Nanobody edits at the surface of Porphyromonas BioG

An exposed leucine on a helix marked the modelled site on BioG, a biotin synthesis protein from Porphyromonas. The starting nanobody gathered framework and CDR3 side chains around it, while CDR2 faced arginines on a nearby helix. All structures and outcomes here were computed, and none came from a binding measurement.

Target sequence: MNTLLHQYSSDIKAERLLIYFTGWGTTPEVVGHLSVPEGWDYLTCWDYTTLKDGDLPDLSQYRKVIVVAWSMGVWAADKLAHLFPEDTYGVAINGTPLPMHNDYGIPDLIFQGTLDGLNDENRARFDRRMCGGKSLLALYQSFSARSTDDLRDELLSVYEQVKGLDASTPSLAWRKAYVGTKDLIVPPDNQTNYWSRFGTEVRILDDIGHYPFTLFATWDEVL

Starting nanobody: QVQLQESGGGLVQAGGSLRLSCAASGRTERITIMAWFRQTPGKEREFVAAIFWEDDYTLYADSVKGRLTISRGNAKNTVSLQMNVLKPDDTAVYYCAANIFSGNRYREYWGQGTQVTVSS

The predicted pose of the binder on its target:
Amino acid sequence: MNTLLHQYSSDIKAERLLIYFTGWGTTPEVVGHLSVPEGWDYLTCWDYTTLKDGDLPDLSQYRKVIVVAWSMGVWAADKLAHLFPEDTYGVAINGTPLPMHNDYGIPDLIFQGTLDGLNDENRARFDRRMCGGKSLLALYQSFSARSTDDLRDELLSVYEQVKGLDASTPSLAWRKAYVGTKDLIVPPDNQTNYWSRFGTEVRILDDIGHYPFTLFATWDEVL
Amino acid sequence: QVQLQESGGGLVQAGGSLRLSCAASGRTERITIMAWFRQTPGKEREFVAAIFWEDDYTLYADSVKGRLTISRGNAKNTVSLQMNVLKPDDTAVYYCAANIFSGNRYREYWGQGTQVTVSS
Repeated sequence: MNTLLHQYSSDIKAERLLIYFTGWGTTPEVVGHLSVPEGWDYLTCWDYTTLKDGDLPDLSQYRKVIVVAWSMGVWAADKLAHLFPEDTYGVAINGTPLPMHNDYGIPDLIFQGTLDGLNDENRARFDRRMCGGKSLLALYQSFSARSTDDLRDELLSVYEQVKGLDASTPSLAWRKAYVGTKDLIVPPDNQTNYWSRFGTEVRILDDIGHYPFTLFATWDEVL
Repeated sequence: QVQLQESGGGLVQAGGSLRLSCAASGRTERITIMAWFRQTPGKEREFVAAIFWEDDYTLYADSVKGRLTISRGNAKNTVSLQMNVLKPDDTAVYYCAANIFSGNRYREYWGQGTQVTVSS
């Protein structure tokens, strides 16, 4: 897993940290327009091809940590939850801790088909489904792209780790979950069913697809 | 009760063609995806092709791209797999699968399979 720490100040150690886990096949560039709360350090995480405890920096300086995770990033954040301070809470966006699950994630047939059929053409079609419209797709396509082979390696590694997982109580304290009603990647009903079963507050984003970040200018609006 | 029924399998010479069909019947409230998988004895099932019901978006395994075509059938709740330029390596049992919203949840359904045999 790749990480980038953005420090609020070079002179004063921040006591507050926001951690962002991005979605499959993306980089933190896709949320680069969102302003970080003043006085907070900001850690971004992407590429879950390998996911190890040592991939996170030492968090001992922070008195408060908040986690925000998008799509597959929800699984990644939940898997690393034992590394966060005890009172850390999460905000999920268009995802659950079960990336592949017929009831609570991407249905098995869809996940397998996306992995086994992954190529440049089908990747472009996936991005279209994720964005849901020409303007949002054009914005998404303006970001730096990872290679299709890199995306395949990530998705294969996640598939091998999550196939056959049963639903269980999440490891991280998820305070709220945003669910886009037009999410064509992770079925909205599967998301709401997961979060309702485990007692997380669901926030419905009406008429919004899988990539919802143009709704917001600041992370404070999400948190 | 949802059931998937495959048809159109058989014996064909290398370079030949077959058309498989699969029909979903019963309580099909909303089909999300229909897909074809194949399996040879002693191996795991492999993905062949899929079609999304909402927008006819198609996915293909690299091993079959350009030779096999998935499409919606003429009958309601059907999918077809047009198989061209068949090779002996295409010999397998072909399974239809679907993800269908029924009874307030998404469920995965499988057909019984149809044998495709490609002779050299």

Residues are numbered sequentially along each chain, without an antibody numbering scheme. Each step edited the parent, meaning the best design up to that point.

Step 1. T32V+Y57L+N99Q raised predicted affinity and became the parent. In CDR3, N99 had rested against target P107; the longer glutamine kept that contact and hydrogen-bonded to target N102 and the L109 backbone. In CDR2, L57 stayed against target R125 but lost the tyrosine's contacts with N122 and R129. Binder position 32 still only grazed target I110. Glutamine's reach was a plausible cause, although it was not tested alone.

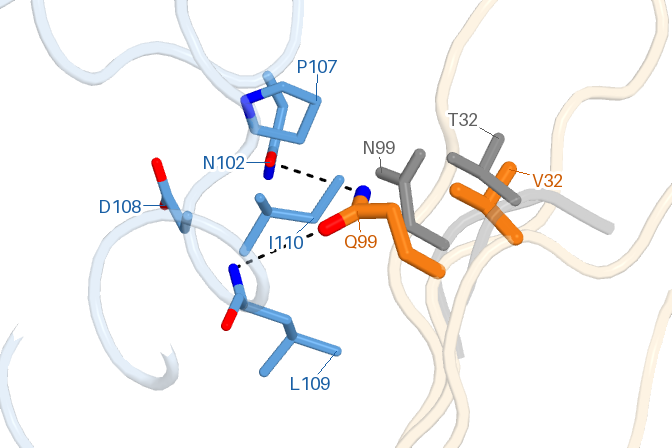
N99Q and T32V near target N102, P107, L109 and I110, with old side chains gray, new ones orange and target residues blue. Only one of the repeated predictions is pictured each time, with dashes for its possible hydrogen bonds; the description keeps to bonds found in a majority of the models.

Step 2. With R30I+F52R, predicted affinity fell sharply. Binder R30 had no stable partner in the parent, but F52 in CDR2 had lain against target I110 and R129. The variant could not be placed reliably. Arginine at 52 may have removed hydrophobic packing while bringing like charges together.

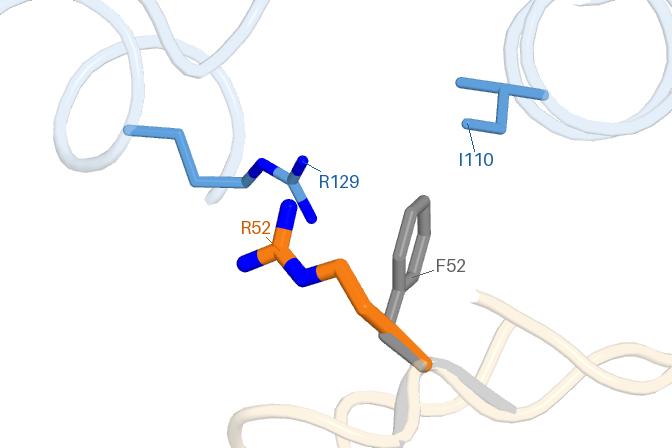
F52R laid onto the parent's pose, beside target I110 and R129.

Step 3. F52E+Y106W also caused a large fall in predicted affinity, leaving the binding mode uncertain. Glutamate might have paired with target R129, but would be a poor cover for nonpolar I110. Tryptophan might also have crowded the CDR3 tyrosine's place against target P107, P187 and N190. Either edit could have been responsible.

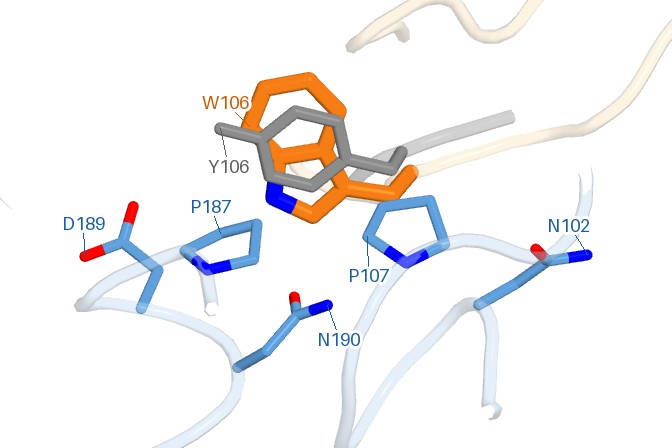
Y106W among target N102, P107, P187 and N190.

Step 4. E29F+R30I left predicted affinity about level, and the parent stayed. Neither CDR1 position held a lasting contact before or after, so the added hydrophobic surface apparently had nothing to meet.

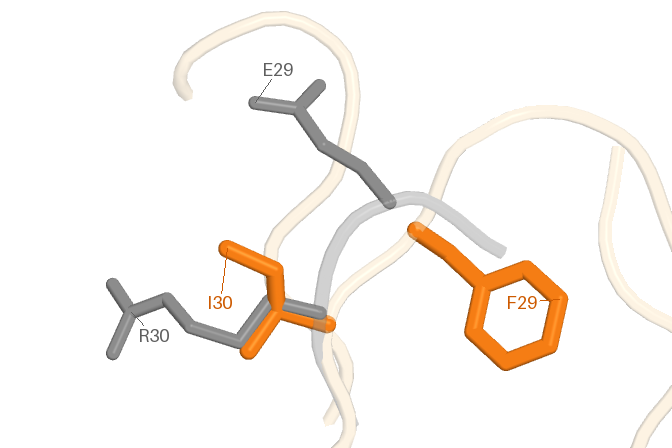
E29F and R30I, with no target residue close enough to draw.

Step 5. After I33M+F52D+F101N+Y106T, predicted affinity dropped steeply. Binder I33 and F52 had covered target I110, binder Y106 had met the target prolines, and binder F101 had only brushed target D189. No dependable pose emerged. Losing the rings at 52 and 106 was a reasonable explanation, but the edits could not be separated.

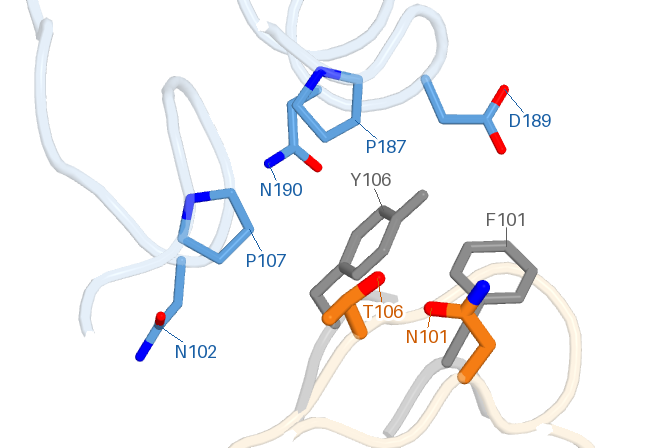
Y106T and F101N laid onto the parent's pose, near target P107, P187, D189 and N190.

Step 6. F52L+W53F+L57F+N104G made little difference to predicted affinity and was not kept. Binder L52 retained target I110 but lost R129, while binder F57 spread across R125, F126 and R129. Binder F53 and G104 had no steady partners. Elsewhere, binder T58 and Y60 gained hydrogen bonds as Y106 left the target prolines. Gains and losses may have cancelled, and position 52 appeared to tolerate another hydrophobic residue in this setting.

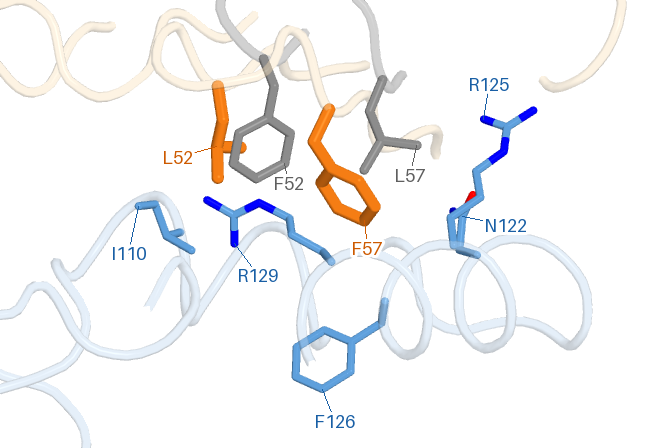
L57F and F52L beside target I110, R125, F126 and R129.

Step 7. D56G+N104R brought a rise in predicted affinity, and both edits were carried forward. In CDR3, N104 had scarcely reached target D189 and N193; the longer, positive arginine formed a salt bridge with D189. That bridge probably helped. Binder position 56 had no steady contact either way, though glycine could have eased the CDR2 turn.

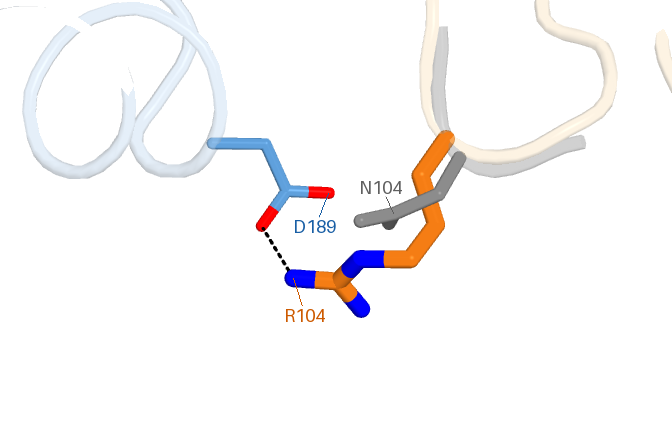
N104R beside target D189.

Step 8. With V32T+R104G+E108R, predicted affinity held roughly steady, so the parent remained. Binder E108 had sat near the like charge of target D108, and arginine turned that encounter into a salt bridge. However, the hydrogen bond to target N102 disappeared, binder positions 108 and 110 lost their packing against target L109, and G104 gave up the D189 bridge. Binder position 32 remained marginal. The new charge pair may only have offset these losses.

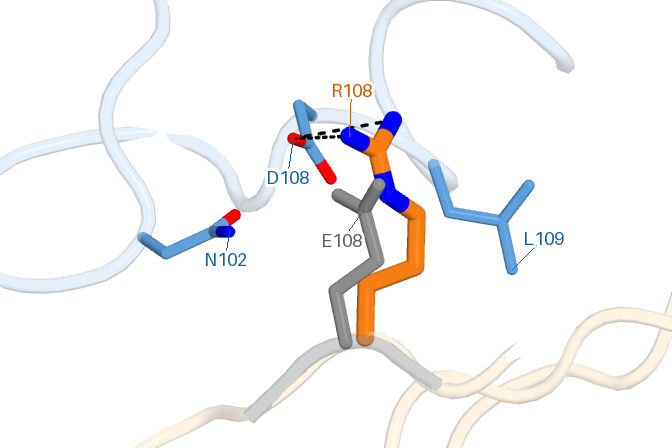
E108R near target N102, D108 and L109.

Step 9. A98R+R104K lowered predicted affinity greatly. In CDR3, R98 touched target L109 as faintly as alanine had, and neighbouring Q99 lost its hydrogen bond to the L109 backbone. Binder K104 kept the charge but not the bridge to target D189. Since step 8 had absorbed the loss of that bridge, distortion of the loop by R98 was a likely contributor.

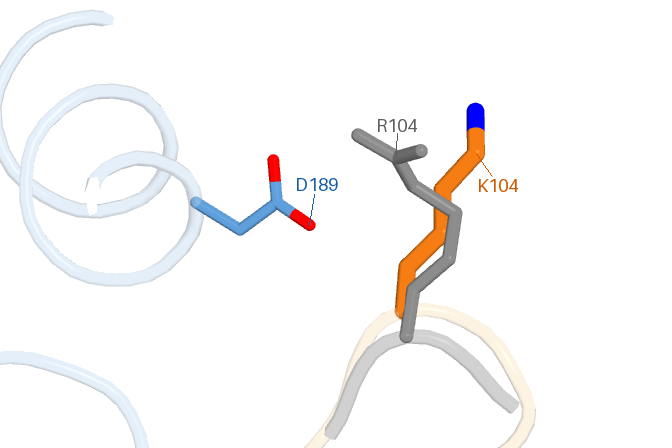
R104K beside target D189.

Step 10. For F52L+D55N+A98L, predicted affinity fell far below the parent's, and the pose was unresolved. The edits removed binder F52's ring and D55's charge, both of which had engaged target R129, and again enlarged position 98. Unlike step 6, there was no binder F57 to cover R129. Weaker support for that arginine, crowding at the base of CDR3, or both could explain the fall.

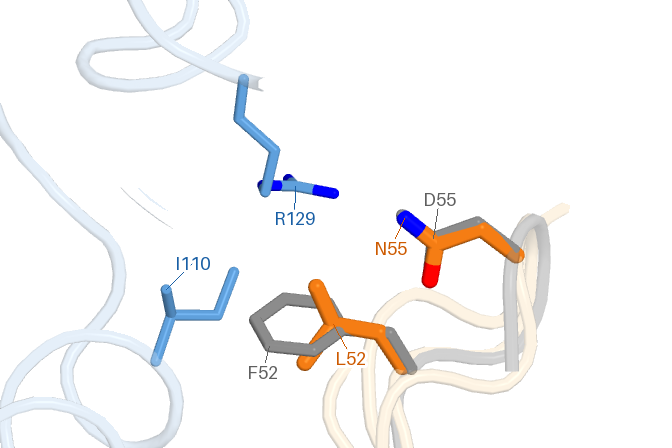
F52L and D55N laid onto the parent's pose, beside target I110 and R129.

Step 11. F101K alone raised predicted affinity and gave the next parent. The CDR3 phenylalanine had offered little to target D189, whereas lysine formed a salt bridge with it. Binder R104 also settled against D189 and hydrogen-bonded to target T192 and N193. This acidic, polar patch appeared to suit a flexible cation better than a nonpolar ring.

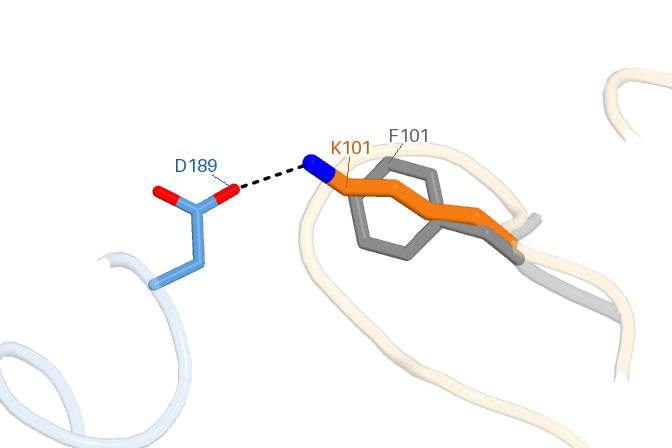
F101K beside target D189.

Step 12. With I33L+E108S, predicted affinity rose again, and the pair was kept. Binder S108 preserved the contacts with target N102 and L109 and hydrogen-bonded to target D108, probably relieving charge repulsion. In CDR1, L33 covered target I110 as isoleucine had. Binder F37, Q99 and R105 gained packing against target Q112, I110 and D103, respectively. Either edit could have contributed to this fit.

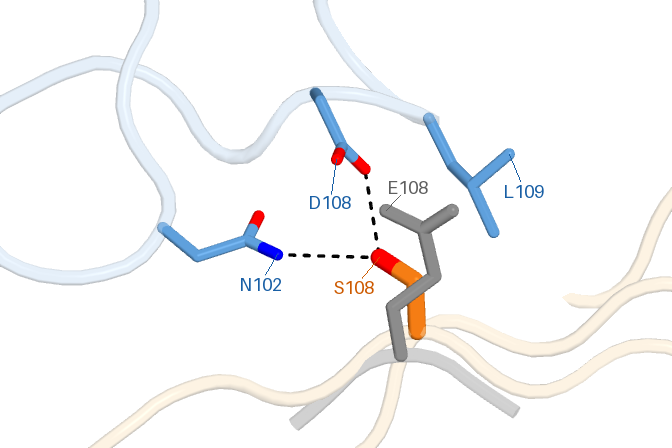
E108S near target N102, D108 and L109.

Step 13. V32A+G103D produced no clear change in predicted affinity and was set aside. Binder position 32 still skimmed target I110, and position 103 in CDR3 lost a faint contact with target D189. Binder R105 also stopped packing against target D103, apparently at little cost.

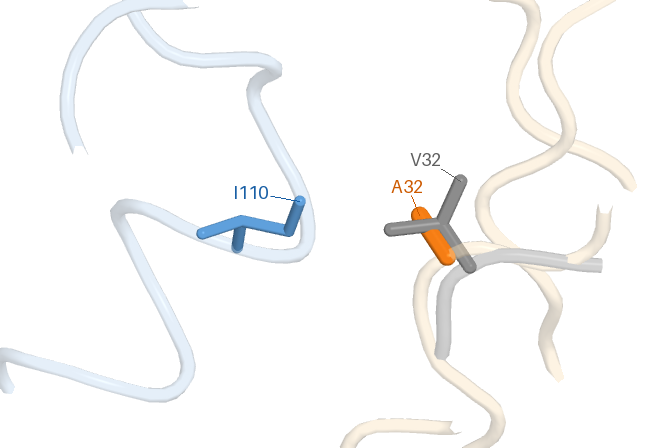
V32A beside target I110.

Step 14. R30I+V32A+E54D+G103D lifted predicted affinity and became the parent. In CDR2, E54 had lacked a stable partner, but the shorter aspartate formed a salt bridge with target R129. Binder K101 also gained packing against target D189, while the other edited positions stayed peripheral. Their edits had appeared in the neutral steps 4 and 13, making E54D the likeliest cause, perhaps through better placement of its charge.

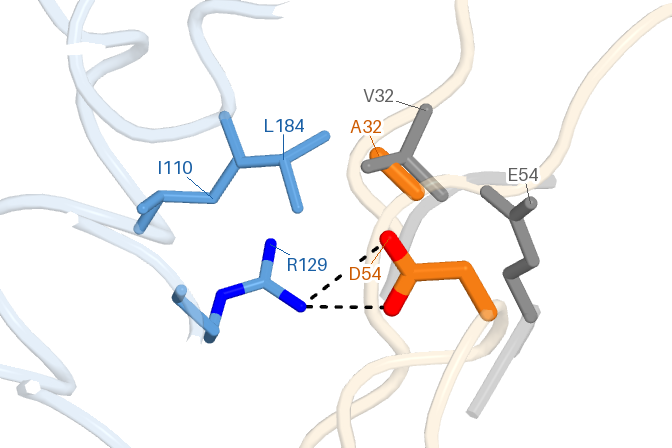
E54D and V32A near target I110, R129 and L184.

Step 15. D54E+A98F+K101Y+R107T sent predicted affinity down sharply. Binder E54 lost the bridge to target R129, and Y101 replaced the bridge to target D189 with a hydrogen bond. Binder F98 and T107 still only grazed target L109 and N102, respectively. The lost charge pairs probably mattered, and bulk at 98 may have added strain.

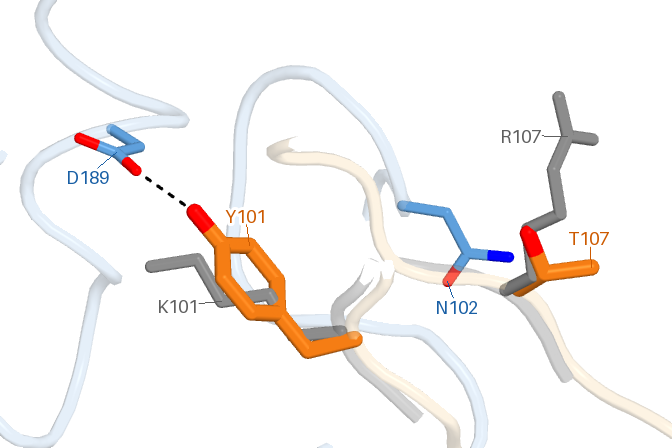
K101Y and R107T near target N102 and D189.

The best design came from step 14, with predicted affinity far above the start. It carried R30I+T32A+I33L+E54D+D56G+Y57L+N99Q+F101K+G103D+N104R+E108S.

Final nanobody: QVQLQESGGGLVQAGGSLRLSCAASGRTEIIALMAWFRQTPGKEREFVAAIFWDDGLTLYADSVKGRLTISRGNAKNTVSLQMNVLKPDDTAVYYCAAQIKSDRRYRSYWGQGTQVTVSS

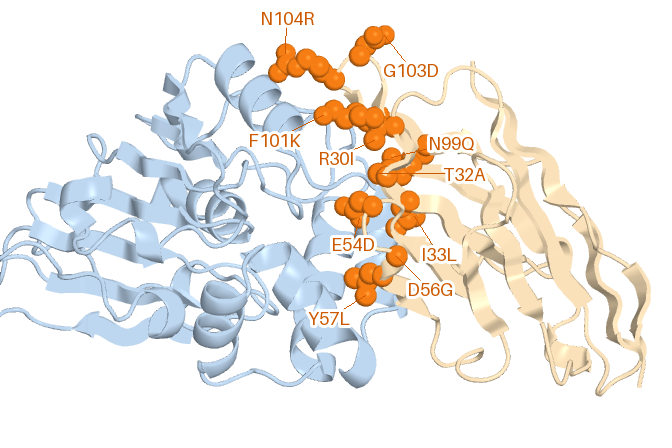
The final complex, with the target pale blue, the binder pale orange and side chains that differ from the start as orange spheres.

The predictions favored a hydrophobic centre flanked by complementary charges. Binder F37, A97 and W110 surrounded target L109, and binder F47 and L59 lay over target G113, although none of these was varied. Nonpolar L33 and F52 covered target I110, and aromatic Y106 met target P107 and P187. Nearby, neutral polar side chains were favored: glutamine at 99 to reach the target backbone, and serine at 108 beside acidic target D108. On the flanks, aspartates at 54 and 55 paired with target R129, while lysine at 101 and arginine at 104 paired with target D189.

The predictions argued against charge at binder position 52, bulk at 98 and replacement of Y106, though each was tested only alongside other edits. Added hydrophobic surface at 29 and 30, away from the target, offered no evident predicted gain.